The starting design was a nanobody directed at a PqqD family protein of the HPr-rel-A system from Desulfacinum. No experiment was done: the structures and the effects on binding are all computed predictions.

Target sequence: MKREDGRWRANKSWVHPYEWDQTVLYHELSGDLHILSPIAEAVWRRLEEGPAATAELVNRVRGELDLQWTADLEEQVVALFQEMDASGLIERTFP

Starting nanobody, numbered sequentially rather than by an antibody scheme: EVQLVESGGGLVQPGGSLRLSCAASGSTSGILLKAWYRQAPGKGRELVAGIFSSGRTFYADSVKGRFTISRDNAKNTLYLQMNSLRPEDTAVYYCAFYRPPGLGARNIVYWGQGTLVTVSS

Predicted structure:
């Protein structure tokens, strides 16, 4: 399993946040808007502060959303990172 | 399950005005955000304006003060009033309706087929 690989960062070069009724991200290369779920919003807000490892992001979600930590939750949050990466919103940092 | 049809495009001189309409059919329950996009020849699609279900609006800097987004919820119709048109506003204009994700990051987005606006002297 590769859940502990690397660090993540927000793709700030191409992604522009708008703080409306919910956080909405505009990806200027695709032209897409992305309305963020509460979990995705917590991830994005943490990555706006700087790159973070998977465990740091999971801990941030846990703290912001008052969730009980389980292995199941970590897997769901990691799957969310992969979706955000596939949409061009975040990316892995390279060493 | 949502179908969008734009209308109101055409040829107009610089300084002129046009009003675009986007008629929606099907179930619009759960749509949070409605937007206008445009795509000029040889360029990528860009966001022009949007309106949330709350009524809050936003605009690209290039169109602020000239364009006004509005809606008629009873008619399921989105509008874009375009004033003081310039040659650089020439593009195909699309409406898009956004349903937010339940889980994950993927939105459901419905697109119209577009209406051409040409601003030329």
């Amino acid at each position: 399993m590769k859940r502990e690989d690397g660090r993540w960062r927000a793709n700030k070069s191409w992604v522009h946040p708008y703080e409306w009724d919910q956080t909405v991200l505009y990806h200027e290369l695709s032209g897409d808007l992305h309305i963020l779920s509460p979990i995705a919003e917590a991830v994005w807000r943490r990555l706006e502060e700087g790159p973070a490892a998977t465990a740091e992001l999971v801990n941030r979600v846990r703290g912001e959303l008052d969730l009980q930590w389980t292995a199941d939750l970590e897997e769901q949050v990691v799957a969310l990172f992969q979706e955000m990466d596939a949409s061009g919103l975040i990316e892995r940092t390279f060493p | 399950e949502v179908q969008l049809v734009e209308s109101g495009g055409g040829l107009v001189q610089p300084g002129g005005s046009l009003r675009l309409s986007c008629a929606a059919s099907g179930s619009t329950s759960g749509i949070l955000l409605k937007a206008w996009y445009r795509q000029a020849p040889g360029k990528g699609r860009e966001l022009v304006a949007g309106i949330f279900s709350s009524g809050r609006t936003f605009y690209a800097d290039s169109v602020k003060g000239r364009f006004t987004i509005s809606r008629d919820n009873a008619k399921n119709t989105l509008y874009l009033q375009m004033n003081s048109l310039r040659p650089e506003d020439t593009a195909v204009y699309y409406c898009a309706f956004y349903r937010p994700p339940g889980l994950g990051a993927r939105n459901i987005v419905y697109w119209g087929q577009g209406t051409l606006v040409t601003v030329s002297s």

The nanobody lay across the target's strands. Its CDR1 and CDR3 gathered around target I35, while CDR2 met the loop carrying W20 and D21. Framework residues Y37, R45 and L47 reached target G31, D32, Y26 and L33, and the backbone of binder A105 hydrogen-bonded to E83 on a target helix.

## Candidate 1: R56->G

R56->G in CDR2 was predicted to improve binding. The arginine had rested against target W20, which glycine only grazed, and binder L103 gained contact with target Q76. Removing a long, flexible side chain may have let the nanobody settle differently. This became the best design so far.

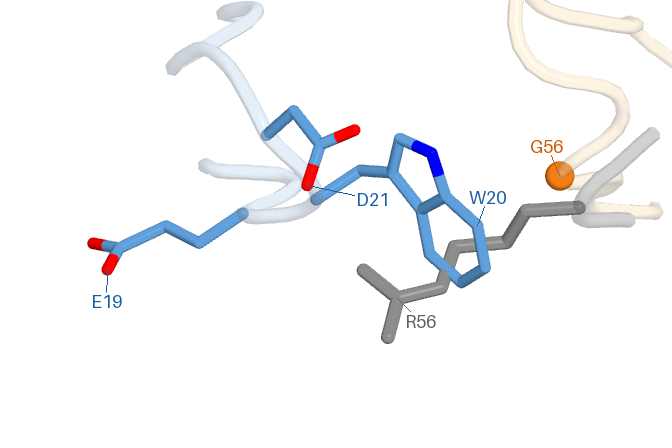
R56->G beside target E19, W20 and D21, with the old side chain gray, the new one orange and target residues blue. The close-ups each come from a single predicted structure, whose polar contacts are dashed; the text goes by what most predictions agree on, which may be fewer bonds.

## Candidate 2: L103->Y and R106->Y

Together, L103->Y and R106->Y in CDR3 ranked lower and were dropped. The leucine had touched target Q76, and the arginine had brushed E83. The variant could not be placed reliably, so neither tyrosine could be singled out.

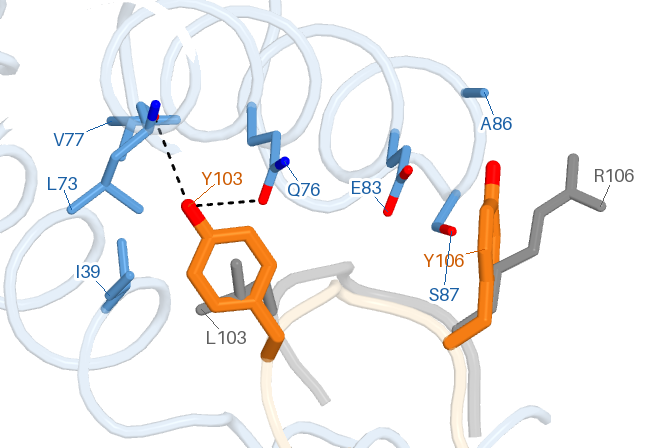
L103->Y and R106->Y with target I39, Q76 and E83.

## Candidate 3: L33->F

The predicted effect of L33->F in CDR1 was negative, and leucine stayed. It had nestled against the target's own L33 and I35. No dependable pose emerged with phenylalanine, whose ring may have been too bulky here.

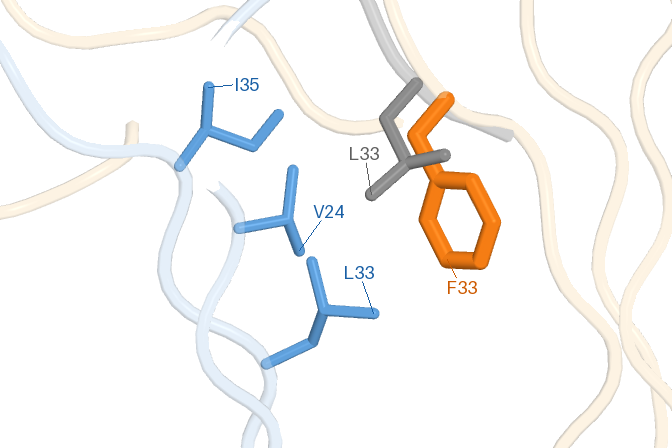
Binder L33->F with target V24, L33 and I35.

## Candidate 4: L103->Y

Alone, L103->Y was computed to be unfavorable and was discarded. The model again gave no trustworthy placement. Replacing the leucine beside target Q76 with tyrosine was therefore enough to unsettle the prediction without any change at binder position 106.

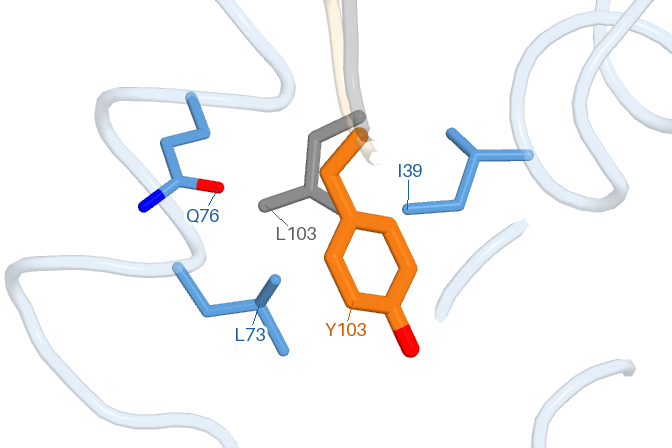
L103->Y near target I39, L73 and Q76.

## Candidate 5: S54->T

S54->T in CDR2 left predicted binding about the same and was not adopted. Serine had skimmed target W20 and D21, threonine only D21. Binder Y37 and L103 lost contacts with target G31 and Q76, and the extra methyl group brought no evident benefit.

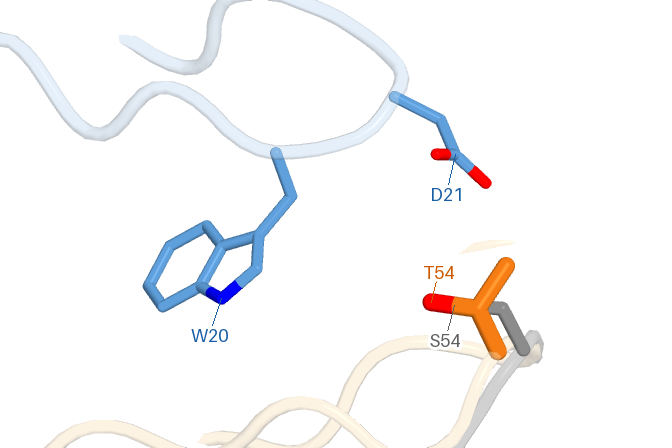
S54->T beside target W20 and D21.

## Candidate 6: L33->V

With L33->V, the nanobody was predicted to bind better. Valine gave up target L33 but kept I35, which binder Y98 now also reached. Given the phenylalanine result, this position seemed to prefer a compact hydrophobic side chain. Valine was carried forward.

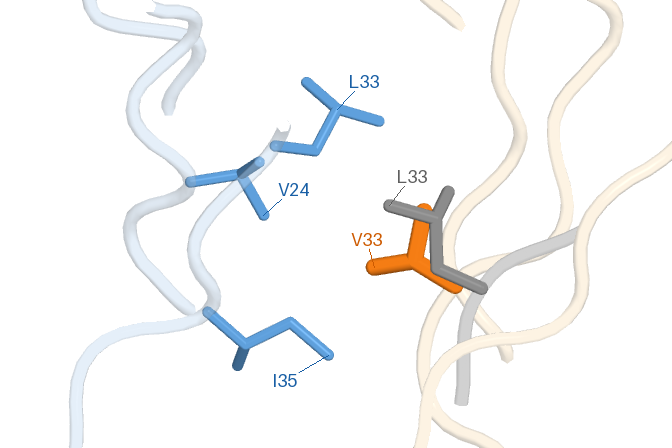
Binder L33->V with target V24, L33 and I35.

## Candidate 7: A105->V

A105->V in CDR3 ranked higher and was kept. Alanine had contacted only target E83. Valine also reached the hydrophobic M84 and L89, and its backbone hydrogen bond shifted from E83 to H34. Neighboring binder R106 engaged E83 through a backbone hydrogen bond and a salt bridge. The valine probably filled space that alanine had left empty, steadying the loop.

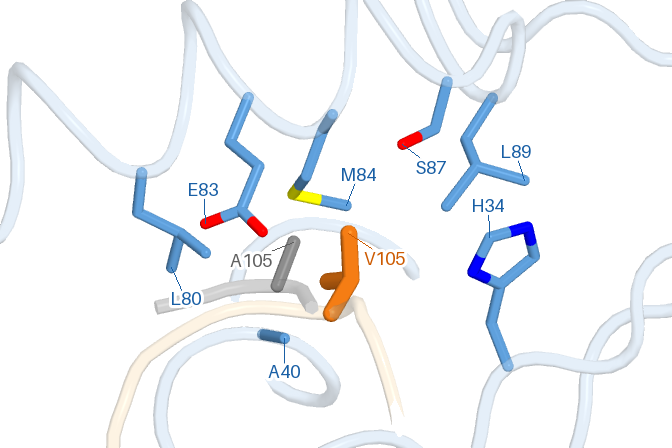
A105->V among target H34, E83, M84 and L89.

## Candidate 8: S54->H and Y98->G

Combining S54->H with Y98->G in CDR3 was predicted to impair binding severely, and both were rejected. Histidine touched target D21 without serine's hydrogen bonds to W20 and D21, while glycine lost tyrosine's contact with target L33. Binder P100 and V105 also lost their holds on target I35 and H34, despite new contacts elsewhere. Either substitution could have been responsible.

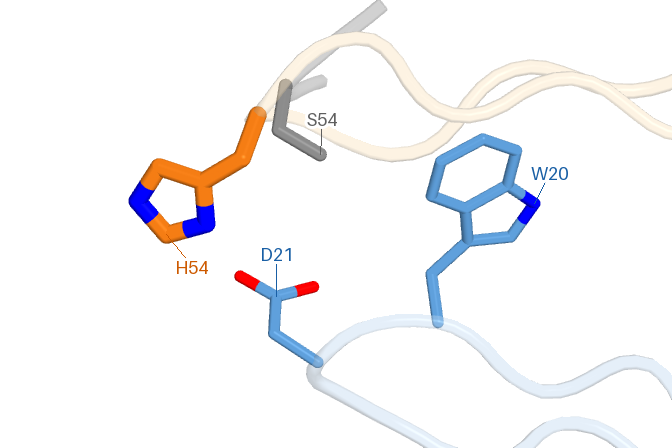
S54->H beside target W20 and D21.

## Candidate 9: F58->Y

F58->Y in CDR2 was computed to be strongly unfavorable, so phenylalanine remained. Tyrosine kept the contact with target Y18, added a hydrogen bond to it and reached W20. However, binder Y37, L47 and F52 lost contact with target L33, Y18 and Q22, respectively. A new hydrogen bond may not repay disturbed packing nearby.

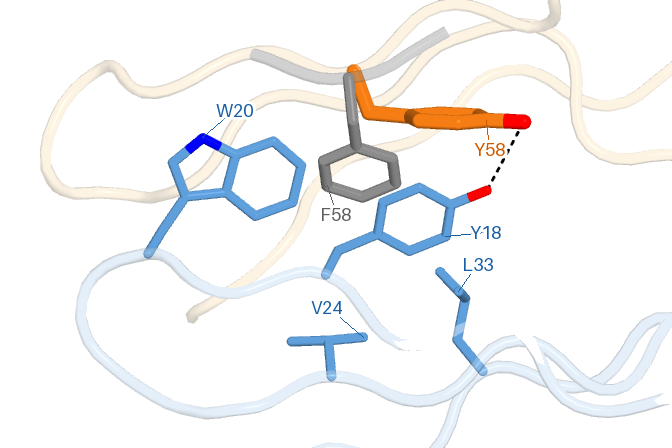
F58->Y with target Y18, W20, V24 and L33.

## Candidate 10: P101->L, L103->R and G104->F

The predicted effect of P101->L, L103->R and G104->F, all in CDR3, was positive. Glycine had hardly met the target, whereas phenylalanine spread across I39, Q76, A79, L80 and E83 on the helices, its backbone hydrogen-bonding to S37. R103 kept a backbone bond to target S37 but gave up I39 and Q76, and L101 had no lasting contact. Binder R106 lost its salt bridge.

Burial of the new ring was a plausible source of the gain, though no variant isolated it. All three substitutions entered the best design so far.

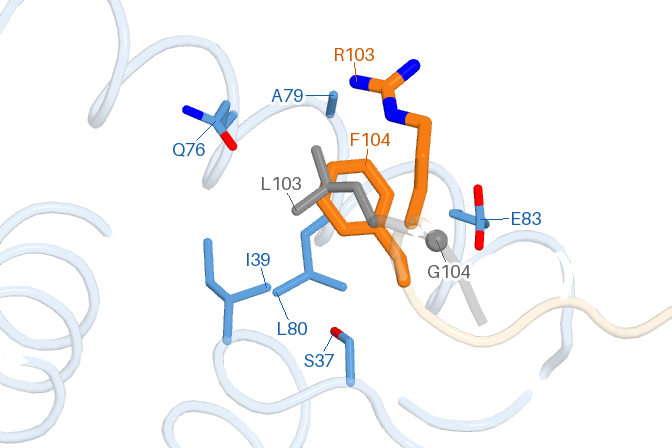
G104->F and L103->R with target S37, I39, Q76, A79, L80 and E83.

## Candidate 11: R106->Y

R106->Y alone ranked far lower and was set aside. Arginine had lain against target E83 and bonded to it through the backbone, whereas tyrosine yielded no reliable pose. A flexible, positive side chain may suit this acidic neighbor even without a steady salt bridge.

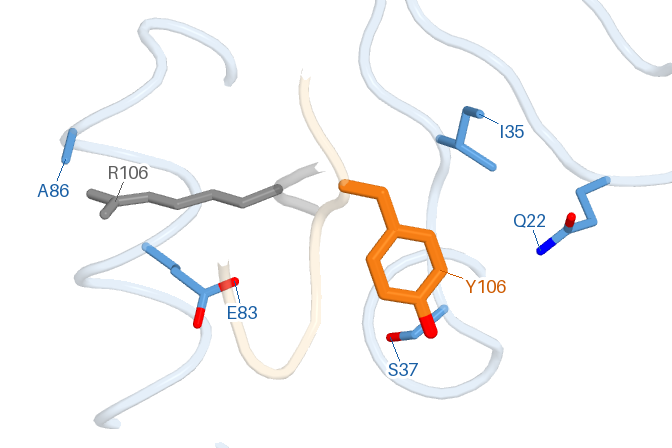
R106->Y near target S37, E83 and A86.

## Candidate 12: F58->Y

In the updated design, F58->Y was predicted to bind much worse and was again rejected. Tyrosine touched target Y18, this time without a hydrogen bond. Binder Y37 and L47 once more lost target L33 and Y18, suggesting that the hydroxyl disturbed the neighboring framework contacts.

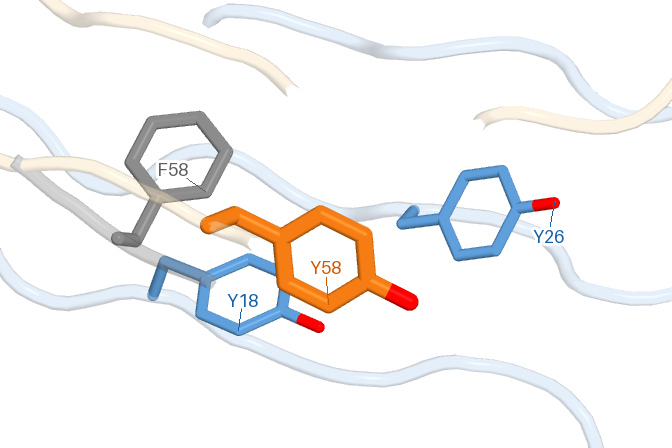
F58->Y with target Y18 and Y26.

## Candidate 13: F52->W, S54->M and G55->S

The CDR2 substitutions F52->W, S54->M and G55->S together ranked much lower, and none was kept. Tryptophan met the same target residues as phenylalanine: W20, Q22 and V24. Methionine lost serine's hydrogen bonds to W20 and D21, S55 made no persistent contact, and binder V105 lost target M84. The contacts did not reveal which substitution cost most.

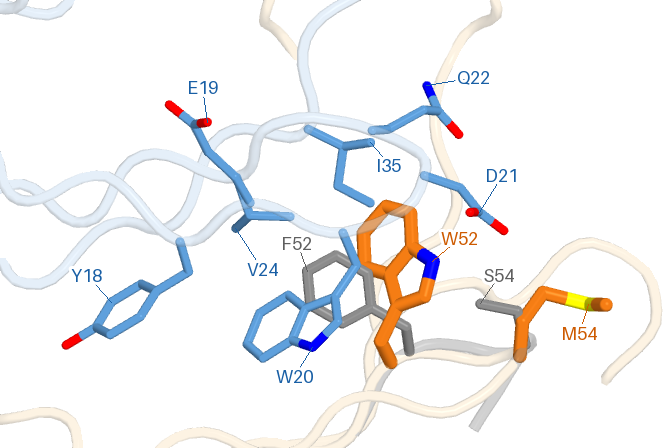
F52->W and S54->M with target W20, D21, Q22 and V24.

## Candidate 14: G56->D

G56->D was predicted to impair binding, so glycine stayed. Aspartate made fuller contact with target W20, but binder S54 lost its hydrogen bonds to W20 and D21. Since both arginine and aspartate had trailed glycine, the loop may have benefited from having no side chain here.

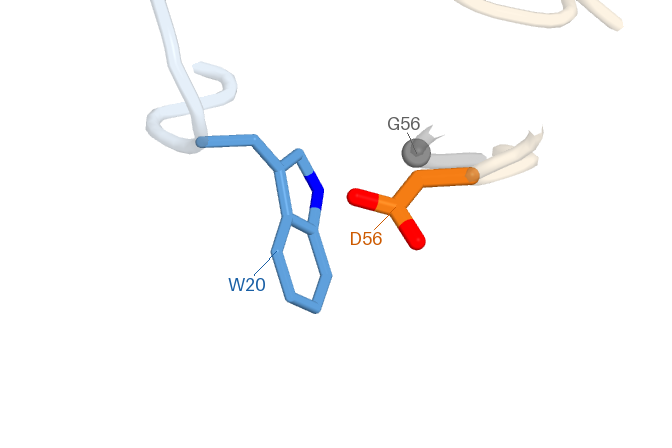
G56->D beside target W20.

## Candidate 15: F104->M and V105->L

Paired, F104->M and V105->L were computed to be unfavorable and were dropped. Methionine retained only target A79 from the ring's broad footprint and lost the backbone bonds to S37. Leucine stayed near target M84 and L89 and reached L80, but lost L36 and the bond to H34. Hydrophobicity alone seemed insufficient without the matching shapes.

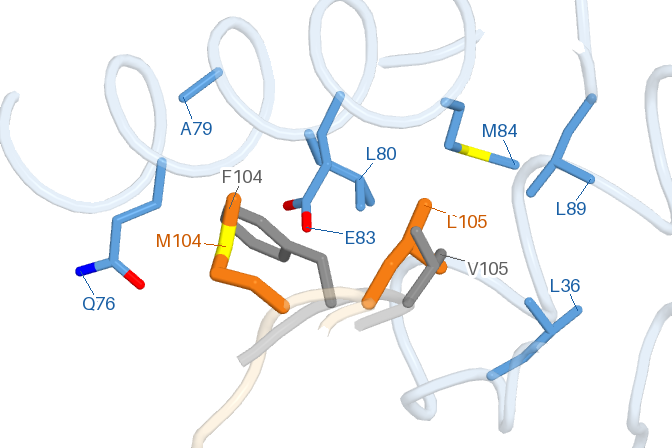
F104->M and V105->L among target L36, A79, L80, M84 and L89.

## Candidate 16: N107->H

With N107->H in CDR3, predicted binding was worse, and the substitution was not retained. Asparagine had hydrogen-bonded to the backbone of target L33 and I35. Histidine kept the L33 bond but left I35 for H34, perhaps because its ring fitted less well along the strand.

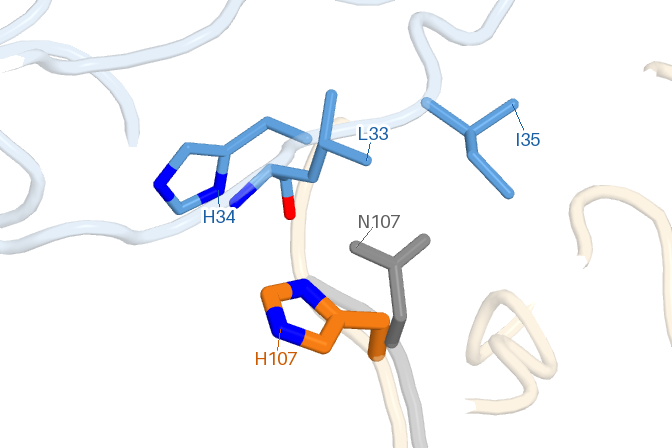
N107->H along target L33, H34 and I35.

## Candidate 17: S54->K and N107->T

S54->K with N107->T was predicted to improve binding, and both joined the best design so far. Lysine traded serine's hydrogen bonds for contact with target D21, where its charge may have helped, although no salt bridge appeared. Threonine bonded to the backbone of target L33 and touched both H34 and I35. Binder F52 also gained target Y18 and E19. The credit could not be divided between the two substitutions.

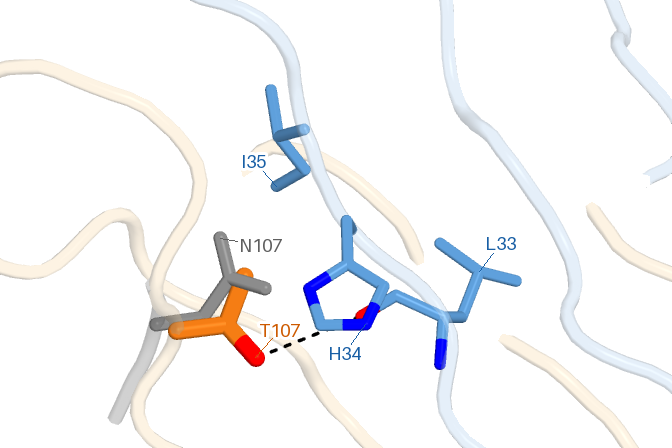
N107->T along target L33, H34 and I35.

## Candidate 18: F58->L, R103->L and R106->G

The predicted effect of F58->L, R103->L and R106->G was strongly negative, and they were discarded. F58 had covered target Y18, V24 and L33, while the arginines had made backbone bonds to target S37 and E83. With no credible pose for the variant, the cause remained unresolved.

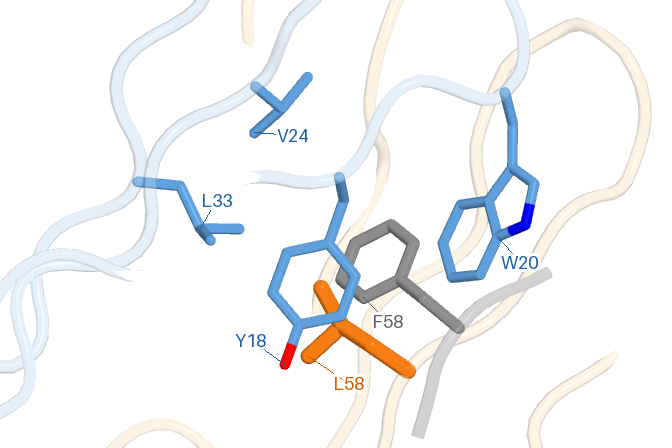
F58->L with target Y18, W20, V24 and L33.

## What the predictions favor

Candidate 17 was the best overall, ranking far above the start with a confidently modelled interface. It carried L33->V, S54->K, R56->G, P101->L, L103->R, G104->F, A105->V and N107->T.

Final sequence: EVQLVESGGGLVQPGGSLRLSCAASGSTSGILVKAWYRQAPGKGRELVAGIFSKGGTFYADSVKGRFTISRDNAKNTLYLQMNSLRPEDTAVYYCAFYRPLGRFVRTIVYWGQGTLVTVSS

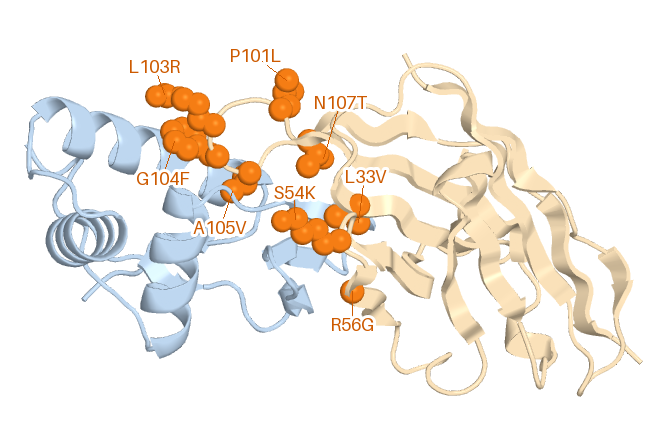
The final complex, with the target pale blue, the binder pale orange and side chains that differ from the start as orange spheres.

On the target's strands, the predictions favor hydrophobic cover: binder F52 and F58 over Y18 and V24, L47 and Y98 against L33, and L32, P100 and a compact V33 around I35. A small polar residue such as binder T107 suits the strand's backbone. Beside the target's W20 loop, they favor glycine at binder position 56 and accept lysine at 54.

On the helices, they favor an aromatic ring at binder position 104 across target I39, A79 and L80, valine at 105 against M84 and L89, and arginine at 106 beside E83. Backbone hydrogen bonds to target H34, S37 and E83 accompany this packing.

The substitutions to avoid, by these predictions, are phenylalanine at binder position 33, aspartate at 56, histidine at 107, and tyrosine at 58, 103 or 106.